The surface we are covering belongs to an orphan protein from Gammaproteobacteria. It is a patch of strands, loops and helices, where hydrophobic side chains lie among charged and polar ones.

Here is the target: MATVYCLFFENFMYIGITEDFPFERWSNHFSKKGSFVGAIKKVIPEFDYKVQHIKIISLTLEDEFINGQKELQAIEKSLHNSFDCNPFIKKVGFSVISSTTRTAPRGFNYEAIRKKTDKVRDKIESLF

And here is our starting nanobody: EVQLVESGGGLVQAGGSLRLSCVASGINLEFSITAWYRQPPGNERDWVATIFYPTTYYADSVKGRFTVSRDNAKNTLYLQMNSLEPEDTATYYCWDYKRDIWGQGTLVTVSS

This is the structural model for those sequences.
Amino acid sequence: MATVYCLFFENFMYIGITEDFPFERWSNHFSKKGSFVGAIKKVIPEFDYKVQHIKIISLTLEDEFINGQKELQAIEKSLHNSFDCNPFIKKVGFSVISSTTRTAPRGFNYEAIRKKTDKVRDKIESLF
Amino acid sequence: EVQLVESGGGLVQAGGSLRLSCVASGINLEFSITAWYRQPPGNERDWVATIFYPTTYYADSVKGRFTVSRDNAKNTLYLQMNSLEPEDTATYYCWDYKRDIWGQGTLVTVSS
Repeated sequence: MATVYCLFFENFMYIGITEDFPFERWSNHFSKKGSFVGAIKKVIPEFDYKVQHIKIISLTLEDEFINGQKELQAIEKSLHNSFDCNPFIKKVGFSVISSTTRTAPRGFNYEAIRKKTDKVRDKIESLF
Repeated sequence: EVQLVESGGGLVQAGGSLRLSCVASGINLEFSITAWYRQPPGNERDWVATIFYPTTYYADSVKGRFTVSRDNAKNTLYLQMNSLEPEDTATYYCWDYKRDIWGQGTLVTVSS
């Protein structure tokens, strides 16, 4: 079982995935050393951890839907490509502050999973 | 190719005002996360302000005195600096988050 999620602060969006329990993953994100806080601090260096209104959107993916960790990482990369572009940013008013530079699978056949990534993207976007 | 070019720096007396400009090419500032930083003589770069429409964020040291704005038609970012103090003396830079690109900077000197 895997979870695809978006964490929102103001007009910033962090896209992530996890095969772990989601609340445990999110608690790590919200820690002072977590990746979400770190990404915010890159754009707001004086960000006070106590700033409170964080929105979370999540979608659970069944084991039968995902064929391995590389496919999950490819879905994450595909979501970044879809959401981190000027037409989408103009439409929804959120800018992506997360990255898949270190996690995107090399040499992956993204066309083979396009139906899956389209379905995941549409479902996540509907929760905006 | 993405370029950021700052201008508008100069010598100003304490209590005075100055407006800096950052003209961008190769990116659309309307949809970018951009920032002003400053480097005082002999020191590290300090964060001044960040803008992603419609929201702006300011360092505590400049709140109420500095204002960031953007002219989308000119693809230009502005920093309006009021009530300037000698500690505001620095080279001011604009920065694009996504590409990690800096301008060449513009020097502001605030005399007492």

Numbering runs sequentially along each chain, without an antibody scheme. All structures and binding effects are computed, not measured. Each mutant is made from the best design so far, which I call the parent.

We begin with Tyr53Glu and Ala59Arg in CDR2 and Tyr97Asp in CDR3. As a variant of the parent, this is predicted to be a far weaker binder. Positions 53 and 59 originally just graze the target, whereas Tyr97 rests against target Lys42, Val43 and Ile97 and hydrogen-bonds to the Ile97 backbone. Trading that ring for a charge may be costly, but the mutant has no reliable pose to inspect.

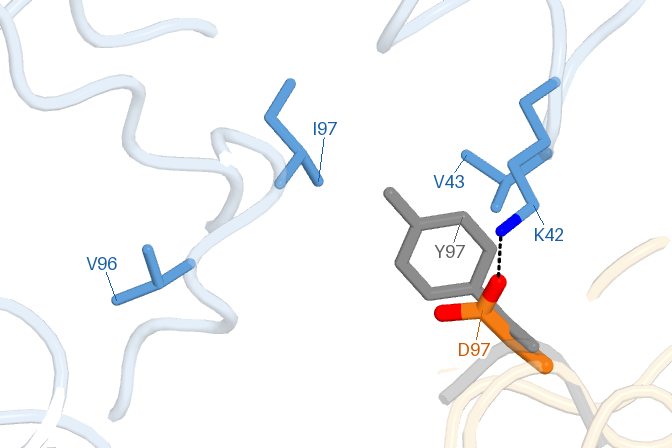
Tyr97Asp, with the old side chain gray, the new one orange, and target Lys42, Val43 and Ile97 blue. Here and below, any dashes link polar atoms that lie close in one sampled model; the text goes by what most predictions agree on, which may be fewer bonds.

Next is Phe31Tyr, in CDR1; against the parent, its predicted standing is about level. Either ring lies against target Asn86, Ile89 and Lys90, so the hydroxyl seems tolerated without adding much. We keep the parent.

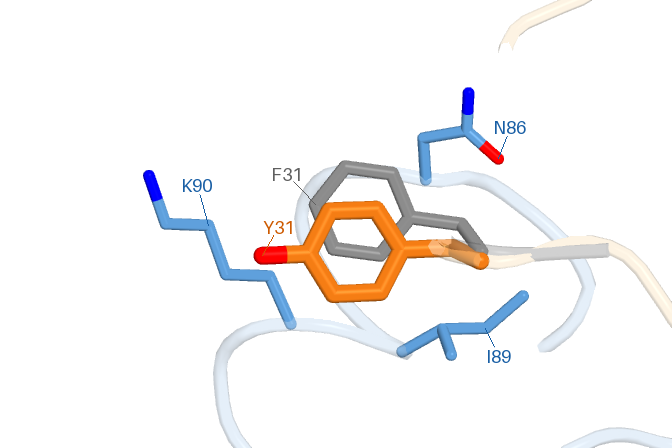
Phe31Tyr beside target Asn86, Ile89 and Lys90.

What Ile33Trp, Phe52Trp and Tyr58Val do together is sharply reduce predicted binding. In the parent, Ile33 of CDR1 and Phe52 of CDR2 share target Phe12 and Ser95, while Tyr58 is peripheral. Two tryptophans may crowd that shared surface, though the mutant cannot be placed with confidence.

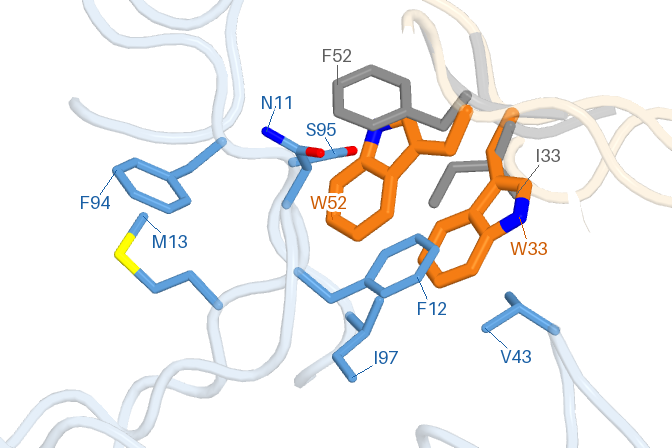
Phe52Trp and Ile33Trp laid onto the parent's pose, near target Phe12, Val43 and Ser95.

The sequence containing Thr55Asn, in CDR2, is expected to bind more tightly. Both side chains hydrogen-bond to target Asn11, and binder Tyr97 loses touch with target Lys42, so the contacts don't explain the gain. Perhaps the amide offers better bonding geometry. This mutant becomes the parent.

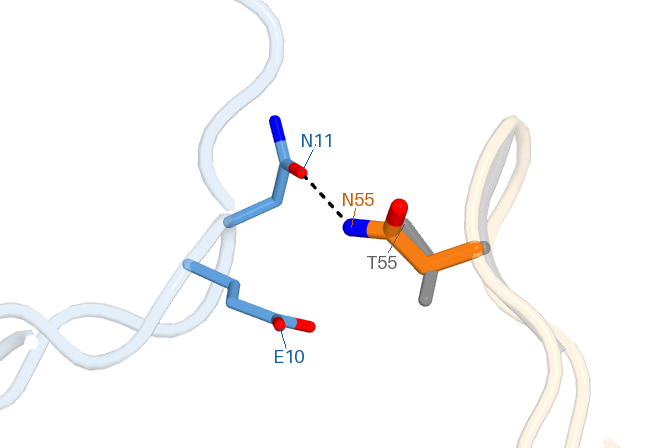
Thr55Asn beside target Glu10 and Asn11.

For predicted binding, the combination of Phe31Leu, Phe52Trp and Tyr97Met is strongly detrimental. Leu31 only brushes the target helix at Lys90, Trp52 loses target Ile89 and Phe12, and Met97 keeps target Val43 but gives up Ile97. Packing thins at all three sites, so we cannot blame just one.

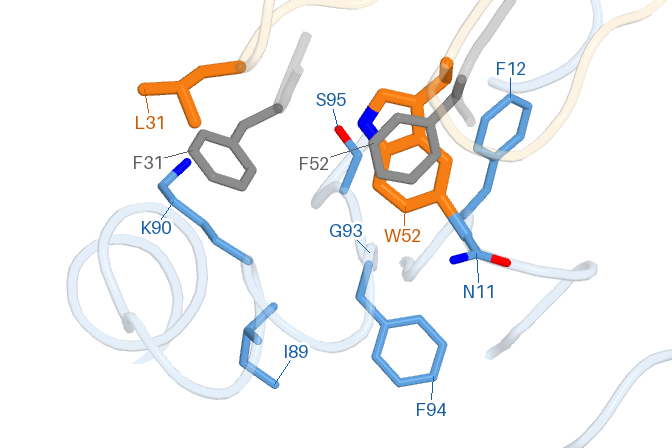
Phe52Trp and Phe31Leu with target Phe12, Ile89 and Lys90.

With Ile33Val, Asn55His and Tyr97Val, the mutant is modelled as a much weaker binder than the parent. Each of the smaller valines reaches only target Val43, and His55 lacks the hydrogen bond to target Asn11. Any of these losses could contribute.

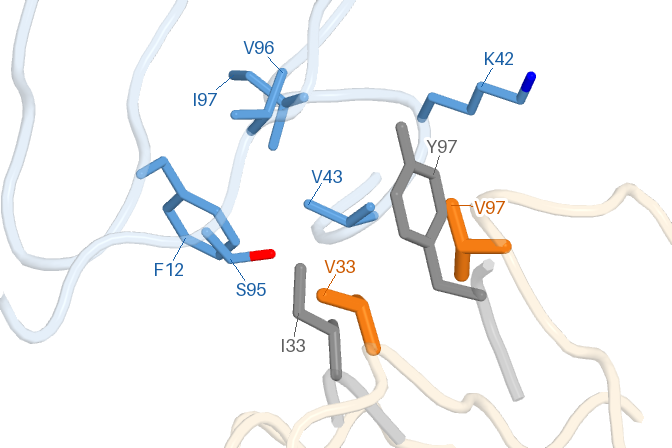
Ile33Val and Tyr97Val with target Phe12, Val43 and Ile97.

Now take Trp95Phe, in CDR3: it is predicted to underperform the parent by a wide margin. The tryptophan merely skims target Lys42, and phenylalanine makes no lasting contact. That hardly explains so large a drop; the bigger ring may support the binder's own loop.

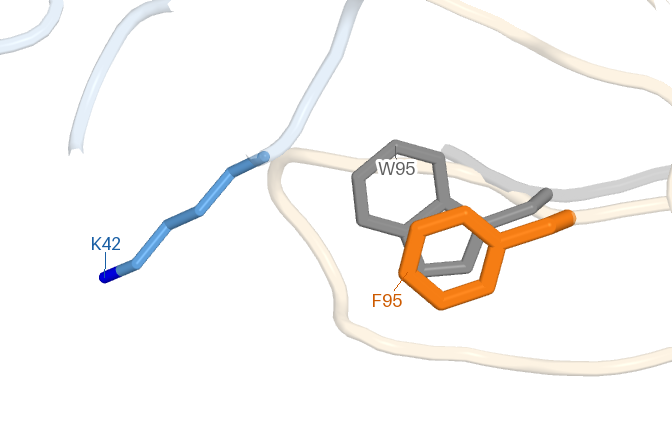
Trp95Phe near target Lys42.

What the CDR2 trio Thr50Ser, Phe52Leu and Tyr57Leu does, basically, is cut predicted binding severely. The parent's Thr50 touches target Val43 and bonds to its backbone, while both rings meet target Phe12. No dependable pose emerges, but the smaller side chains plausibly leave this hydrophobic patch poorly covered.

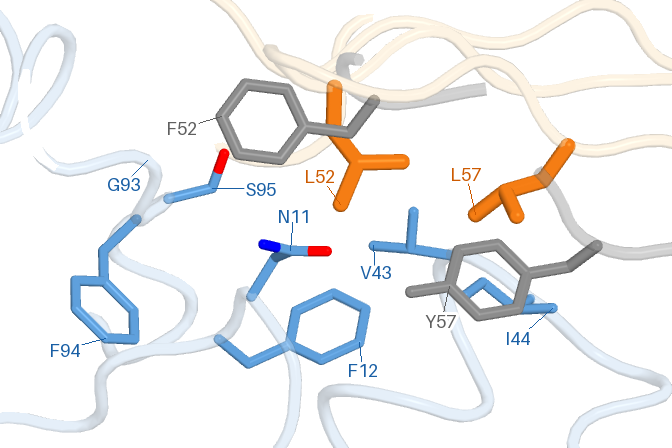
Phe52Leu and Tyr57Leu with target Phe12, Val43 and Ile44.

The sequence containing Tyr57Ser alone is computed to bind far more loosely. In the parent, Tyr57 lies across target Glu10, Phe12 and Ile44 and hydrogen-bonds to Glu10. Serine retains only Ile44, and binder Phe52 shifts from target Phe94 and Ser95 toward Ile44, suggesting that one ring helps position the other.

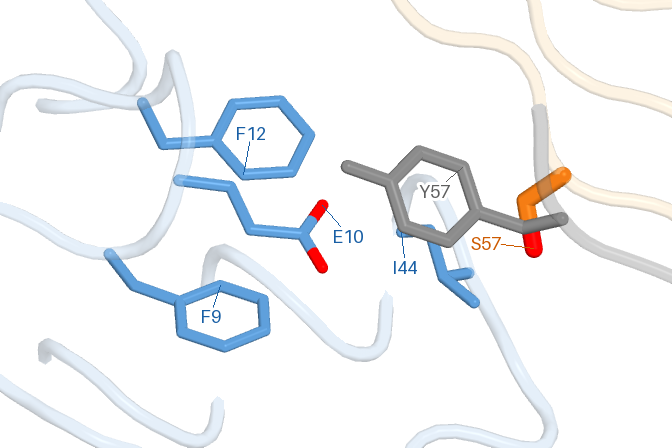
Tyr57Ser with target Glu10, Phe12 and Ile44.

For modelled binding, Tyr57Phe is detrimental, though less so than serine. The ring keeps its packing and even adds target Phe9, but the hydrogen bond to target Glu10 is gone. I infer that both ring and hydroxyl matter.

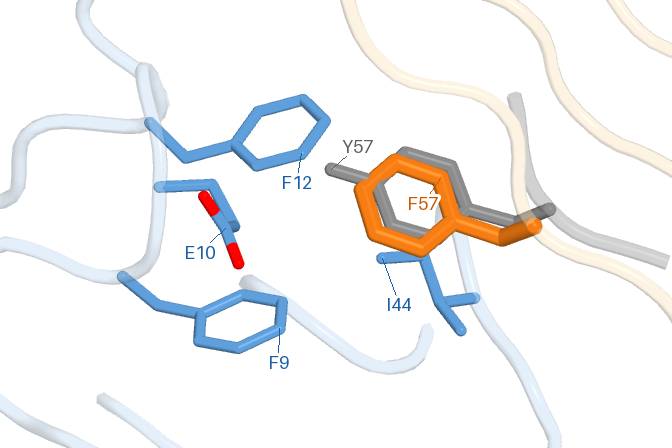
Tyr57Phe with target Phe9, Glu10, Phe12 and Ile44.

As a variant of the parent, the mutant with Phe52Trp, Pro54Val and Tyr57Trp is a far weaker binder in the prediction. Trp52 gains hydrogen bonds to the target backbone at Asn11 and Gly93 but loses Ile89. Trp57 preserves the packing without the bond to target Glu10. Pro54 scarcely meets the target, although replacing it may loosen CDR2.

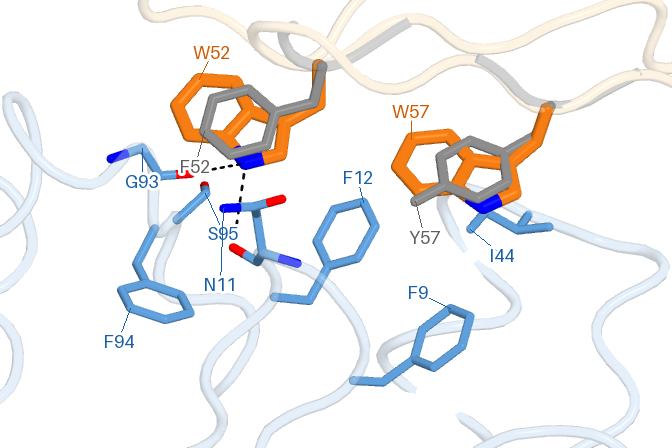
Phe52Trp and Tyr57Trp with target Asn11, Phe12, Ile44 and Gly93.

Our next substitution is Lys98Phe, in CDR3; its computed standing is far below the parent's. Lysine forms a salt bridge with target Asp84 and a hydrogen bond to the target's Val96 backbone. Phenylalanine can make neither, which probably explains the drop, and it only grazes target Ser95.

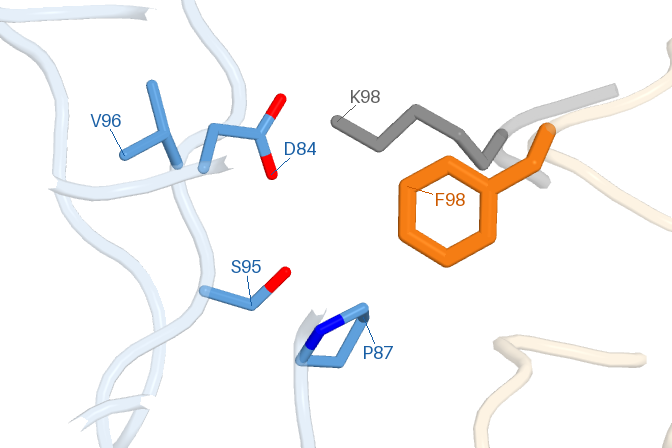
Lys98Phe with target Asp84, Ser95 and Val96.

What Tyr57Asn does is greatly reduce expected binding. There is no trustworthy pose, but a short amide apparently cannot replace a ring that spans target Phe12 and Ile44 while bonding to Glu10.

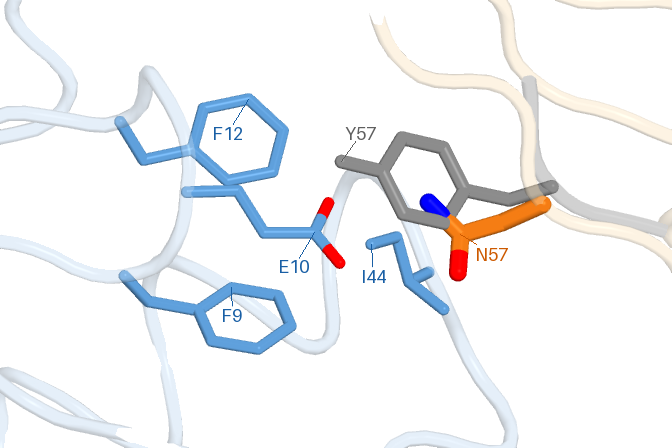
Tyr57Asn with target Glu10, Phe12 and Ile44.

The sequence containing Asn28Asp, Phe31Tyr and Tyr53Arg is predicted to bind more tightly. Where Tyr53 has no stable contact, the long arginine donates a hydrogen bond to the backbone of target Ile89. In CDR1, Tyr31 keeps target Ile89 and Lys90 but leaves Asn86, and position 28 loses its faint touch on that same asparagine. Binder Tyr97 also regains target Lys42. The new bond is a plausible contributor, but no mutant isolates it. All three substitutions pass into the new parent.

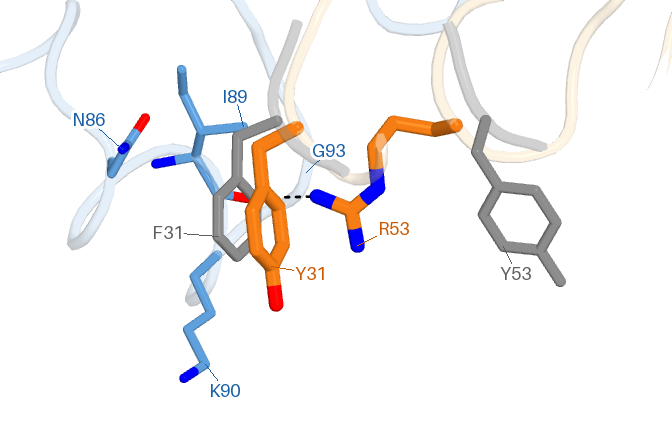
Phe31Tyr and Tyr53Arg with target Asn86, Ile89 and Lys90.

For binding to the target, Tyr31Trp with Phe52Ile and Tyr58Ala is predicted to be highly detrimental. Ile52 abandons the phenylalanine's partners for target Val43 and Ile44, and Trp31 loses target Ile89, while position 58 stays marginal. Binder Ile33 sheds contacts, and Arg53 loses its bond to target Ile89. A new salt bridge from binder Glu30 to target Lys90 apparently cannot offset this rearrangement.

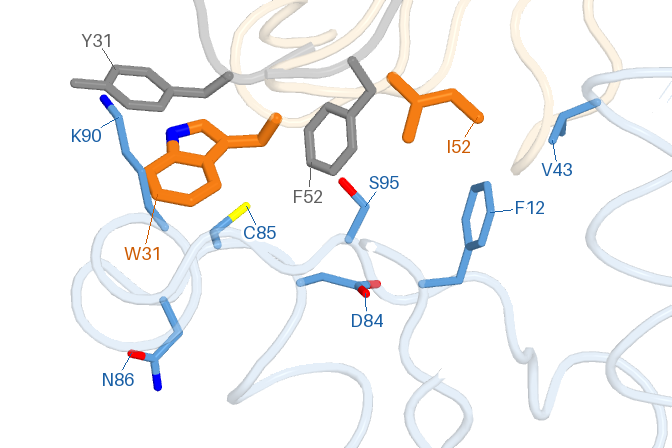
Phe52Ile and Tyr31Trp with target Phe12, Val43, Asn86 and Lys90.

With Ile33Glu, Arg53Gln and Tyr58Gln, the mutant is expected to be a much weaker binder than the parent. Glu33 hydrogen-bonds to target Ser95 but loses Phe12 and Val43, nonpolar neighbours that probably suit a charge poorly. Gln53 lacks the bond to target Ile89, and binder Tyr31 and Phe52 lose that residue too. Position 58 remains at the fringe.

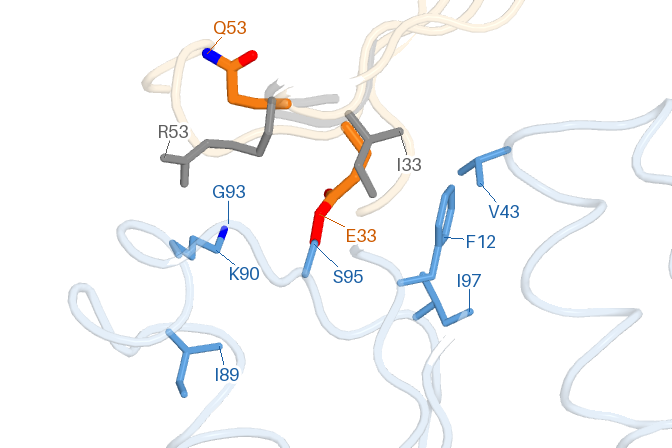
Ile33Glu and Arg53Gln with target Phe12, Val43, Ile89 and Ser95.

So the best design carries Asn28Asp, Phe31Tyr, Tyr53Arg and Thr55Asn. It is predicted to bind far better than the start, with a confidently modelled interface.

Here is its sequence: EVQLVESGGGLVQAGGSLRLSCVASGIDLEYSITAWYRQPPGNERDWVATIFRPNTYYADSVKGRFTVSRDNAKNTLYLQMNSLEPEDTATYYCWDYKRDIWGQGTLVTVSS

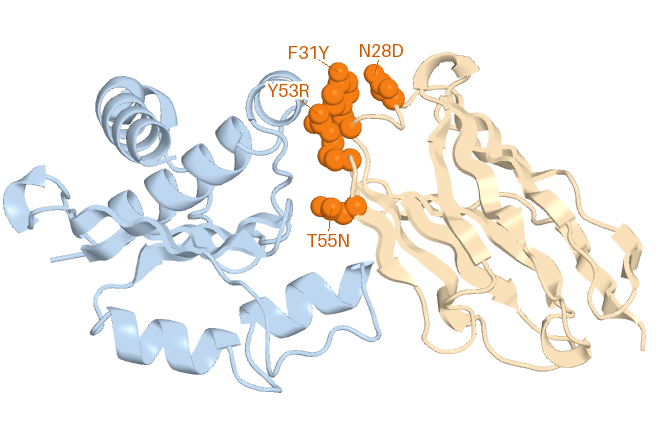
The final complex, with the target pale blue, the binder pale orange, and side chains that differ from the start as orange spheres.

What does this target want? The predictions favor a closely fitted hydrophobic centre, with binder Ile33 and Phe52 against target Phe12, and a tyrosine at 57 supplying both packing and a hydrogen bond to target Glu10. Around it, they favor phenylalanine or tyrosine at binder position 31, Asn55 facing target Asn11, Lys98 paired with target Asp84, and the binder's Trp95 despite its modest contact. Arg53, reaching the target backbone, is favored as part of a set.

The preferred design also keeps Thr50 and Tyr97 on target Val43, and the untested framework Trp47 along target Ile44 to Glu46. Binder positions 33, 50, 52 and 97 change only in combinations, so their individual needs are less certain. The predictions argue against resizing the central side chains, putting acids on the hydrophobic patch, or giving up the hydroxyl at 57 or the salt bridge at 98.